# Mutating a minibinder against a GLPGLI family protein

The target is a GLPGLI family protein from Winogradskyella, possibly just one domain of it.

Target sequence: MKLIYSLILTACFTFAGLAQTGFYVKYNTDIQSSDEDAEMVAAMMQGSTIEVAANADKSWIQTNMGTMMTMTLEMDVKQSEATIYLTGMVGKLAYRGDPETLKDNDEDEGAPEIQFINETKDILGITCKKAISKDDSGNTSTFWYTENFKRPEGMEQMPTNVPGLCLEFSVKGEGFLMTYKAVEFNDNAQMADYKLEIPADVKIQKLEDMKNMGLGN

Starting binder: DKDRKKKKRRRKQIKILAQVFKYILFFFFPFVGFSFSKSIEEFVEKFVEKIFDAFEEAGDKPDPED

Here is the predicted structure of the unmutated complex.
Amino acid sequence: MKLIYSLILTACFTFAGLAQTGFYVKYNTDIQSSDEDAEMVAAMMQGSTIEVAANADKSWIQTNMGTMMTMTLEMDVKQSEATIYLTGMVGKLAYRGDPETLKDNDEDEGAPEIQFINETKDILGITCKKAISKDDSGNTSTFWYTENFKRPEGMEQMPTNVPGLCLEFSVKGEGFLMTYKAVEFNDNAQMADYKLEIPADVKIQKLEDMKNMGLGN
Amino acid sequence: DKDRKKKKRRRKQIKILAQVFKYILFFFFPFVGFSFSKSIEEFVEKFVEKIFDAFEEAGDKPDPED
Repeated sequence: MKLIYSLILTACFTFAGLAQTGFYVKYNTDIQSSDEDAEMVAAMMQGSTIEVAANADKSWIQTNMGTMMTMTLEMDVKQSEATIYLTGMVGKLAYRGDPETLKDNDEDEGAPEIQFINETKDILGITCKKAISKDDSGNTSTFWYTENFKRPEGMEQMPTNVPGLCLEFSVKGEGFLMTYKAVEFNDNAQMADYKLEIPADVKIQKLEDMKNMGLGN
Repeated sequence: DKDRKKKKRRRKQIKILAQVFKYILFFFFPFVGFSFSKSIEEFVEKFVEKIFDAFEEAGDKPDPED
């Protein structure tokens, strides 16, 4: 009896351990500016990072913007449940719900036009290819991506018609150039290390109520 | 006048930081497709306005012992 239960428990731990791995990427954020107003924003964003840990079932994304805020998103892909926790200068805010409630049902946007450029560069020792697009506002985005790894299903980045994992993103807007560049990458991260925990004294609001964030509440 | 110029610069800085936040959401959040919903754009702009209000209050408050 004892040996049979021990073997069953061991097999259960083995399956749970295998299901909890994924990709991890950490990006540094840089904003180069061409005017004084963009210089102030770049200073506010100094030292900002974005960390992503994701697999097919889950994503965990943490945006750290210095003293202004930290935003953490946890997504359960199969249950379609997003949890968002913000801390920083505006206090502590938490939301949970189905992200589909935030989408505009009247949107008929097609995929952006992607131009693939015959140009390469190495990021973290990985050869990346170049693509560009324009967004709905006419701003140009540049993507440096690798096909050596498939983007995890839980990790939704940029248009899906850029094949592979992006290790650098650049956007040229009015008066600024913003770049996210990967500085760490791990294709065998333990997802259990990336959990969003919300303090018990923080009220978790409905995700659809983000529309009313800070309006006198 | 100076107050009008200060308000105009503040609005421009809010718009720039809101664009930065919108691209962070666009690139990294699974519920954002190729475009923002208008509700999320309004959320981002109001959130950024509160950040700037908090910066101004911290810079404008007199020290208690002065």

All structures and binding effects described here were predicted by computer rather than measured.

## Design 1: R9→F, F31→I, K50→V, A54→M

On the binder's first helix, R9 formed salt bridges with target E36 and D37, and F31 packed against target L73, I84, P99 and L102. On the second helix, K50 grazed target V90 and A54 touched target M89.

Predicted affinity fell sharply, and the starting binder remained the parent. No reliable pose emerged, though losing R9's charge beside two acidic residues may have contributed.

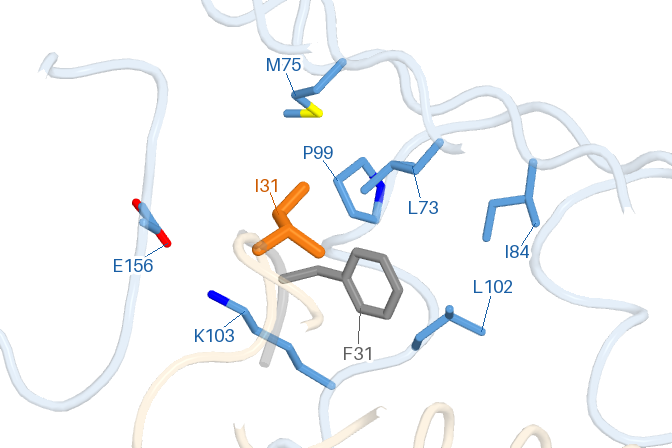
F31→I laid onto the parent's pose near target L73, I84, P99 and L102, with the old side chain gray, the new one orange and target residues blue. Here and below, any dashes link polar atoms that lie close in one sampled model; the description keeps to bonds found in a majority of the models.

## Design 2: F28→Q, F36→M, K50→M, F55→M

Binder F28 sat among target Y27, I50, V52, F169 and Y180. Loop residue F36 had no stable partner, K50 brushed target V90, and F55 covered target M44 and M89.

After these mutations, the binder was predicted to hold on more loosely than the parent. Q28 hydrogen-bonded to target T63 and the backbone of I61 and M71, while M50 and M55 kept the same neighbors. The new bonds probably could not compensate for pulling a ring out of a hydrophobic pocket.

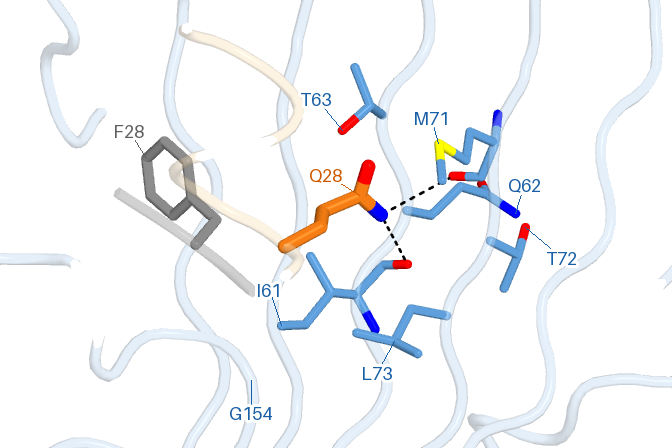
F28→Q with target I61, T63 and M71.

## Design 3: Q13→N, L17→F, V20→T, I24→K

Along the first helix, Q13 hydrogen-bonded to target D37. L17 touched target V41, M45 and M68; V20 touched target I31, M45 and M178; and I24 touched target I50, T63, M65 and Y180.

With these in place, the binder fell far short of the parent in the prediction and lacked a trustworthy pose. Putting a hydroxyl and a charge into such greasy surroundings was a plausible cause.

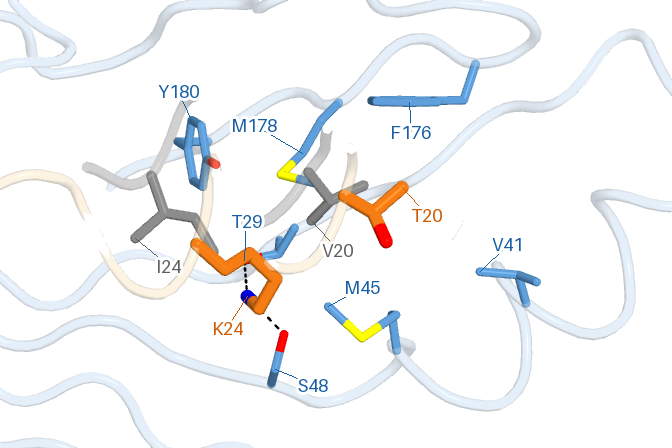
I24→K and V20→T near target M45, M178 and Y180.

## Design 4: I16→Y, P30→H, K46→L, F52→W

Binder I16 lay against target D37, A38, V41 and F176, and P30 against target L73 and E156. K46 skimmed target L215, and F52 rested on target M44.

Placed in the parent, this set shifted modelled binding unfavorably. Y16 hydrogen-bonded to target D35 and W52 reached target M40, but H30 and L46 touched almost nothing. The pose moved, and the R9 salt bridge to target E36 broke, so the bulkier residues may have unseated the binder.

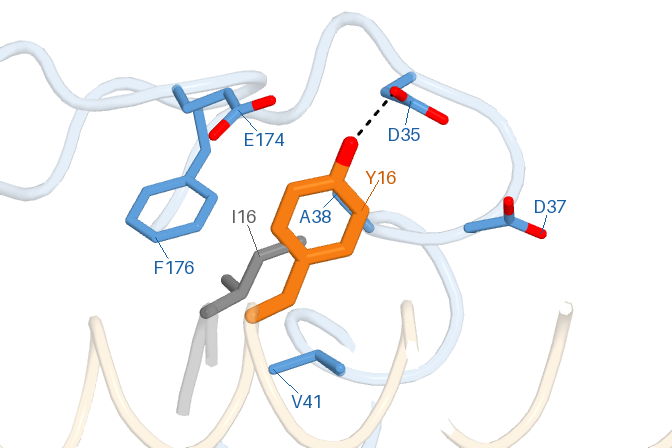
I16→Y with target D35, D37, V41 and F176.

## Design 5: K12→R, Y23→N, F27→T, F47→V

Binder K12 paired with target D35 and D37. Y23 hydrogen-bonded to target D135 and packed against V171 and M178. F27 touched target F143, M158, F169, V171 and Y180, and F47 touched target M69, L86, V90 and M213.

Predicted affinity rose, and this design became the parent. R12 kept the salt bridge to target D35 and V47 kept its neighbors, while N23 packed only against target V171 and T27 against target F169. Shedding large rings may have let the helix settle better, though no single mutation could be credited.

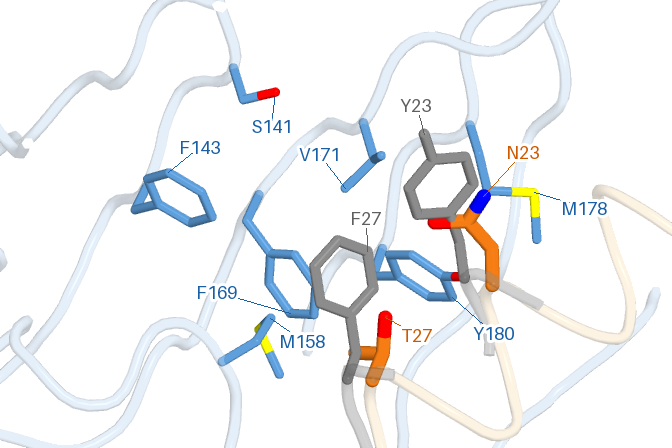
F27→T and Y23→N with target F143, F169, V171 and Y180.

## Design 6: L17→Y, F21→G, F52→L, F55→L

All four binder residues touched target methionines: L17 met M45 and M68, F21 met M65, M69 and M71, F52 met M44, and F55 met M44, M68 and M89.

Afterward, the computed grip was much looser than the parent's, with no dependable pose. Removing three phenylalanines probably left this oily surface poorly covered, and glycine also tends to destabilize helices.

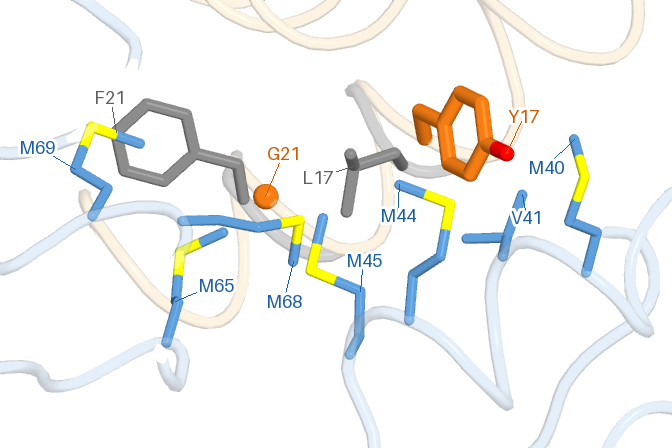
L17→Y and F21→G near target M45, M65, M68 and M69.

## Design 7: F52→L

This mutation was next tried alone, at a second-helix position whose only target partner was M44.

With leucine in place, the binder was predicted to underperform the parent. L52 still touched target M44, so the contacts explained little. A flat aromatic ring may simply fit methionine better than a branched chain does.

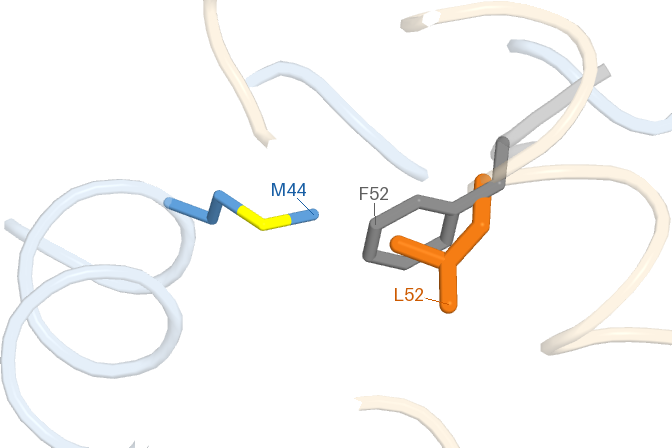
F52→L beside target M44.

## Design 8: F36→P

F36, in the loop between the binder's helices, only grazed target E107.

Proline shifted predicted binding favorably, giving a new parent. P36 made no lasting target contact, but binder F21 traded target M71 for M45 and M68, and binder N23 gained target F176. The benefit was probably indirect, perhaps from a stiffer loop positioning the helices.

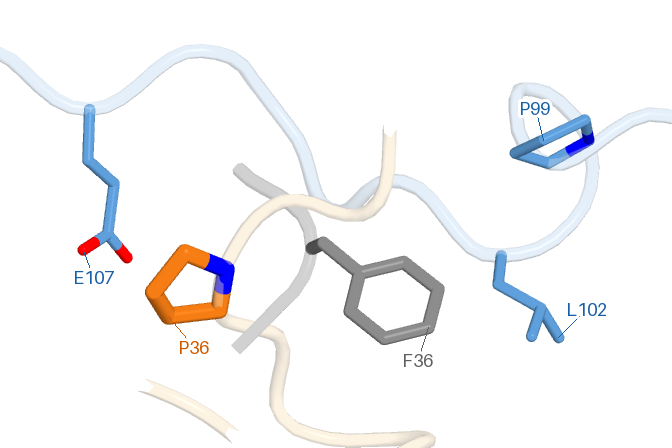
F36→P near target P99, L102 and E107.

## Design 9: F31→Y, V32→L

In the current parent, F31 packed against target V52, M155 and M158, and its backbone hydrogen-bonded to target S59. V32 touched target S59, I61, L73 and M75.

Expected affinity dropped, so the parent stayed. Y31 merely brushed target G154, and L32 retained only target L73. Both side chains had grown, suggesting that the end of this helix had little spare room.

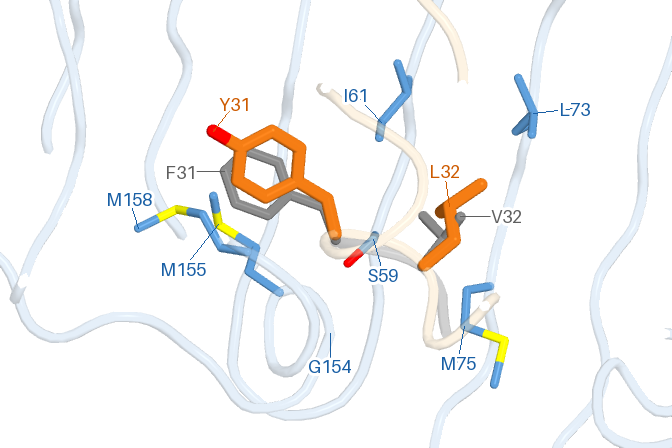
F31→Y and V32→L with target S59, L73, G154 and M155.

## Design 10: I16→L, N23→M

Binder I16 touched target D37, A38 and V41. N23 now hydrogen-bonded to target Y180 and the V171 backbone, while packing against V171, F176 and M178.

After the swaps, the binder was predicted to hold about as tightly as the parent, which was retained. L16 kept only target D37. M23 lost the hydrogen bonds but lay against target V171, G173, F176 and M178, so nonpolar packing may have offset the losses.

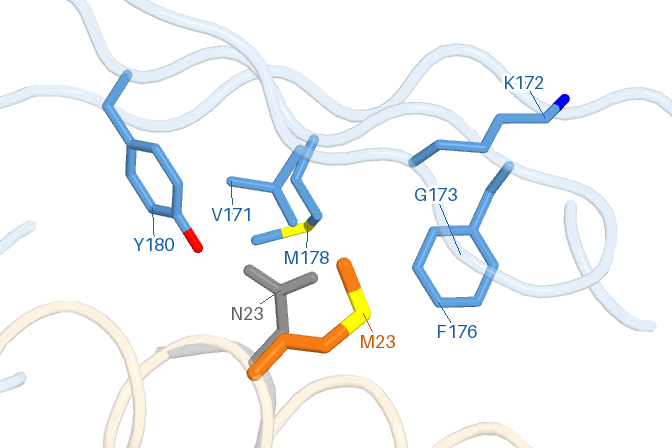
N23→M with target V171, G173, F176 and M178.

## Design 11: F31→L, S35→K

Binder F31 still sat against target V52, M155 and M158, while loop residue S35 made only glancing contact with target K103.

With both in place, the binder outperformed the parent in the prediction and replaced it. L31 touched only target V52, and K35 had no steady partner. Elsewhere, binder R9 regained its salt bridge to target E36, T27 reached target Y180 and F29 reached target I61. Leucine may have eased crowding, or lysine may have suited the acidic target loop nearby.

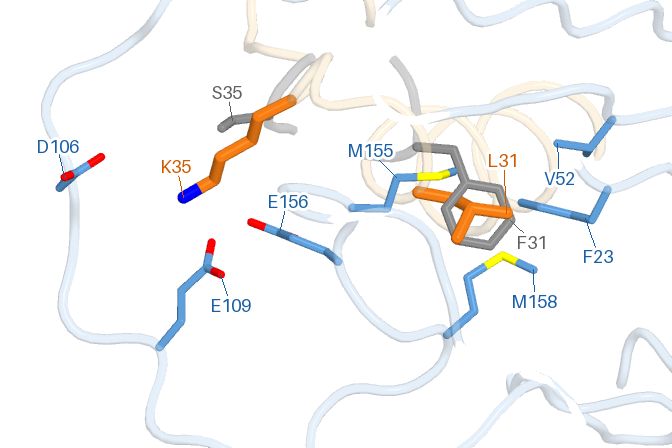
F31→L and S35→K with target V52, D106, E109 and M155.

## Design 12: N23→V, F28→V, V32→W, F52→W

Binder N23 hydrogen-bonded to target V171 and Y180, and F28 nestled among target Y27, I50, F169 and Y180. V32 touched target S59 and I61, and F52 touched target M44.

Together, these mutations moved modelled binding the unfavorable way. W32 hydrogen-bonded to target S59 and spread across L73, E74, M75, A82 and I84, and W52 stayed on target M44. However, V23 made no hydrogen bonds and V28 lost its aromatic partners, which probably outweighed the added surface.

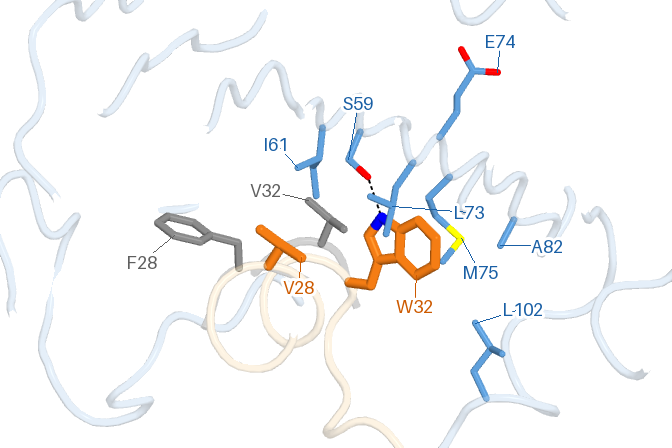
V32→W and F28→V with target S59, I61, L73 and M75.

## Design 13: G33→V

G33, at the start of the binder's loop, lightly touched target M75.

With valine, predicted affinity decreased. V33 packed against target L73 and P99, but binder F21 lost target M45 and M68, and N23 lost its bond to the target V171 backbone. The turn may need glycine's backbone freedom to keep the helix seated.

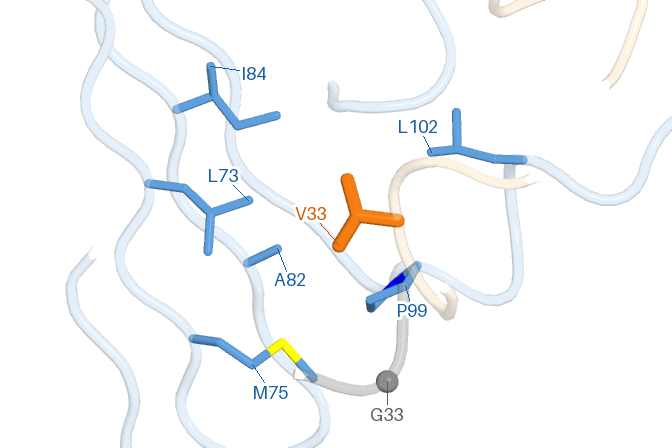
G33→V near target L73, M75 and P99, with the old binder laid onto the new pose.

## Design 14: Q19→V, T27→L, P30→K, V32→M

Binder Q19 hydrogen-bonded to target E174 and touched F176. T27 met target F169 and Y180, P30 grazed target E156, and V32 met target S59 and I61.

After these changes, the predicted hold was far looser than the parent's. V19 kept only target F176 and L27 only target F169, while K30 made glancing contacts and M32 moved to target M75. The pose shifted, possibly because larger side chains crowded the end of the helix.

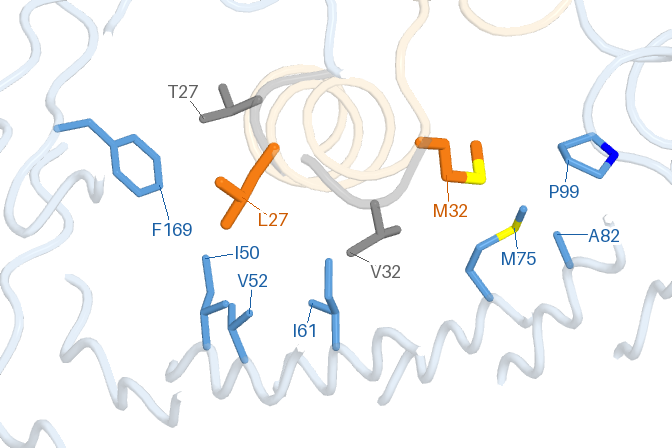
V32→M and T27→L with target I61, M75 and F169.

## Design 15: Q19→K, F34→G

Binder Q19 hydrogen-bonded to target E174, and loop residue F34 packed against target L73, A82, I84 and P99.

With this pair in place, the binder fell well below the parent in predicted binding. K19 formed a salt bridge with target E174, but G34 only brushed target E156 and the pose moved. Losing the loop's hydrophobic anchor was the likelier cause.

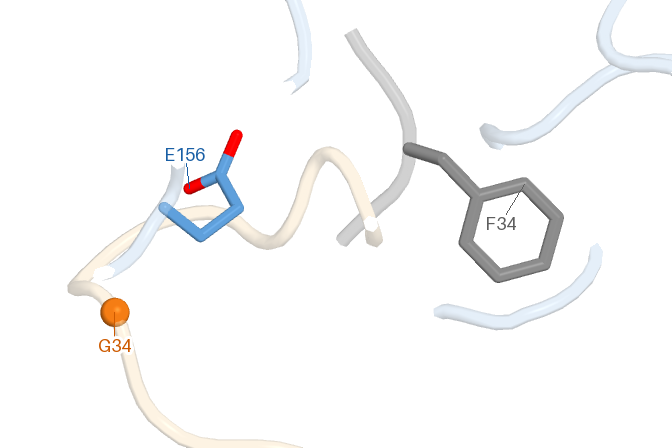
F34→G near target E156, with the old binder laid onto the new pose.

## The final binder

Design 11 was the best overall, with a confidently modelled interface and far better predicted binding than the start. It carried K12→R, Y23→N, F27→T, F31→L, S35→K, F36→P and F47→V.

Final sequence: DKDRKKKKRRRRQIKILAQVFKNILFTFFPLVGFKPSKSIEEFVEKVVEKIFDAFEEAGDKPDPED

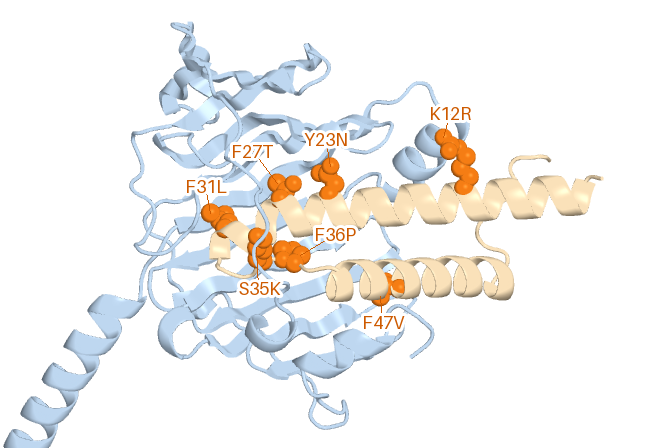
The final complex, with the target pale blue, the binder pale orange and side chains that differ from the start as orange spheres.

## What this target wants

The predictions favored a first helix that began polar and turned hydrophobic. Binder R9, R12 and Q13 engaged the target's acidic D35, E36 and D37, while I16, L17, V20, F21 and I24 covered a methionine-rich surface. F28 and F34 appeared to be aromatic anchors, at target F169 and Y180 and at target L73 and I84 respectively. The second helix added nonpolar packing through F43, V47, I51, F52 and F55, with phenylalanine preferred over leucine at 52.

Elsewhere on the binder, the models favored modest side chains: N23 (methionine was tolerated), T27, L31 and V32, followed by a loop containing G33 and P36. They argued against polar residues at the hydrophobic core positions, stripping away the anchor rings, and adding bulk at 32 or 33. Only positions 33, 36 and 52 were tested alone, so the other preferences remain inferences from grouped mutations.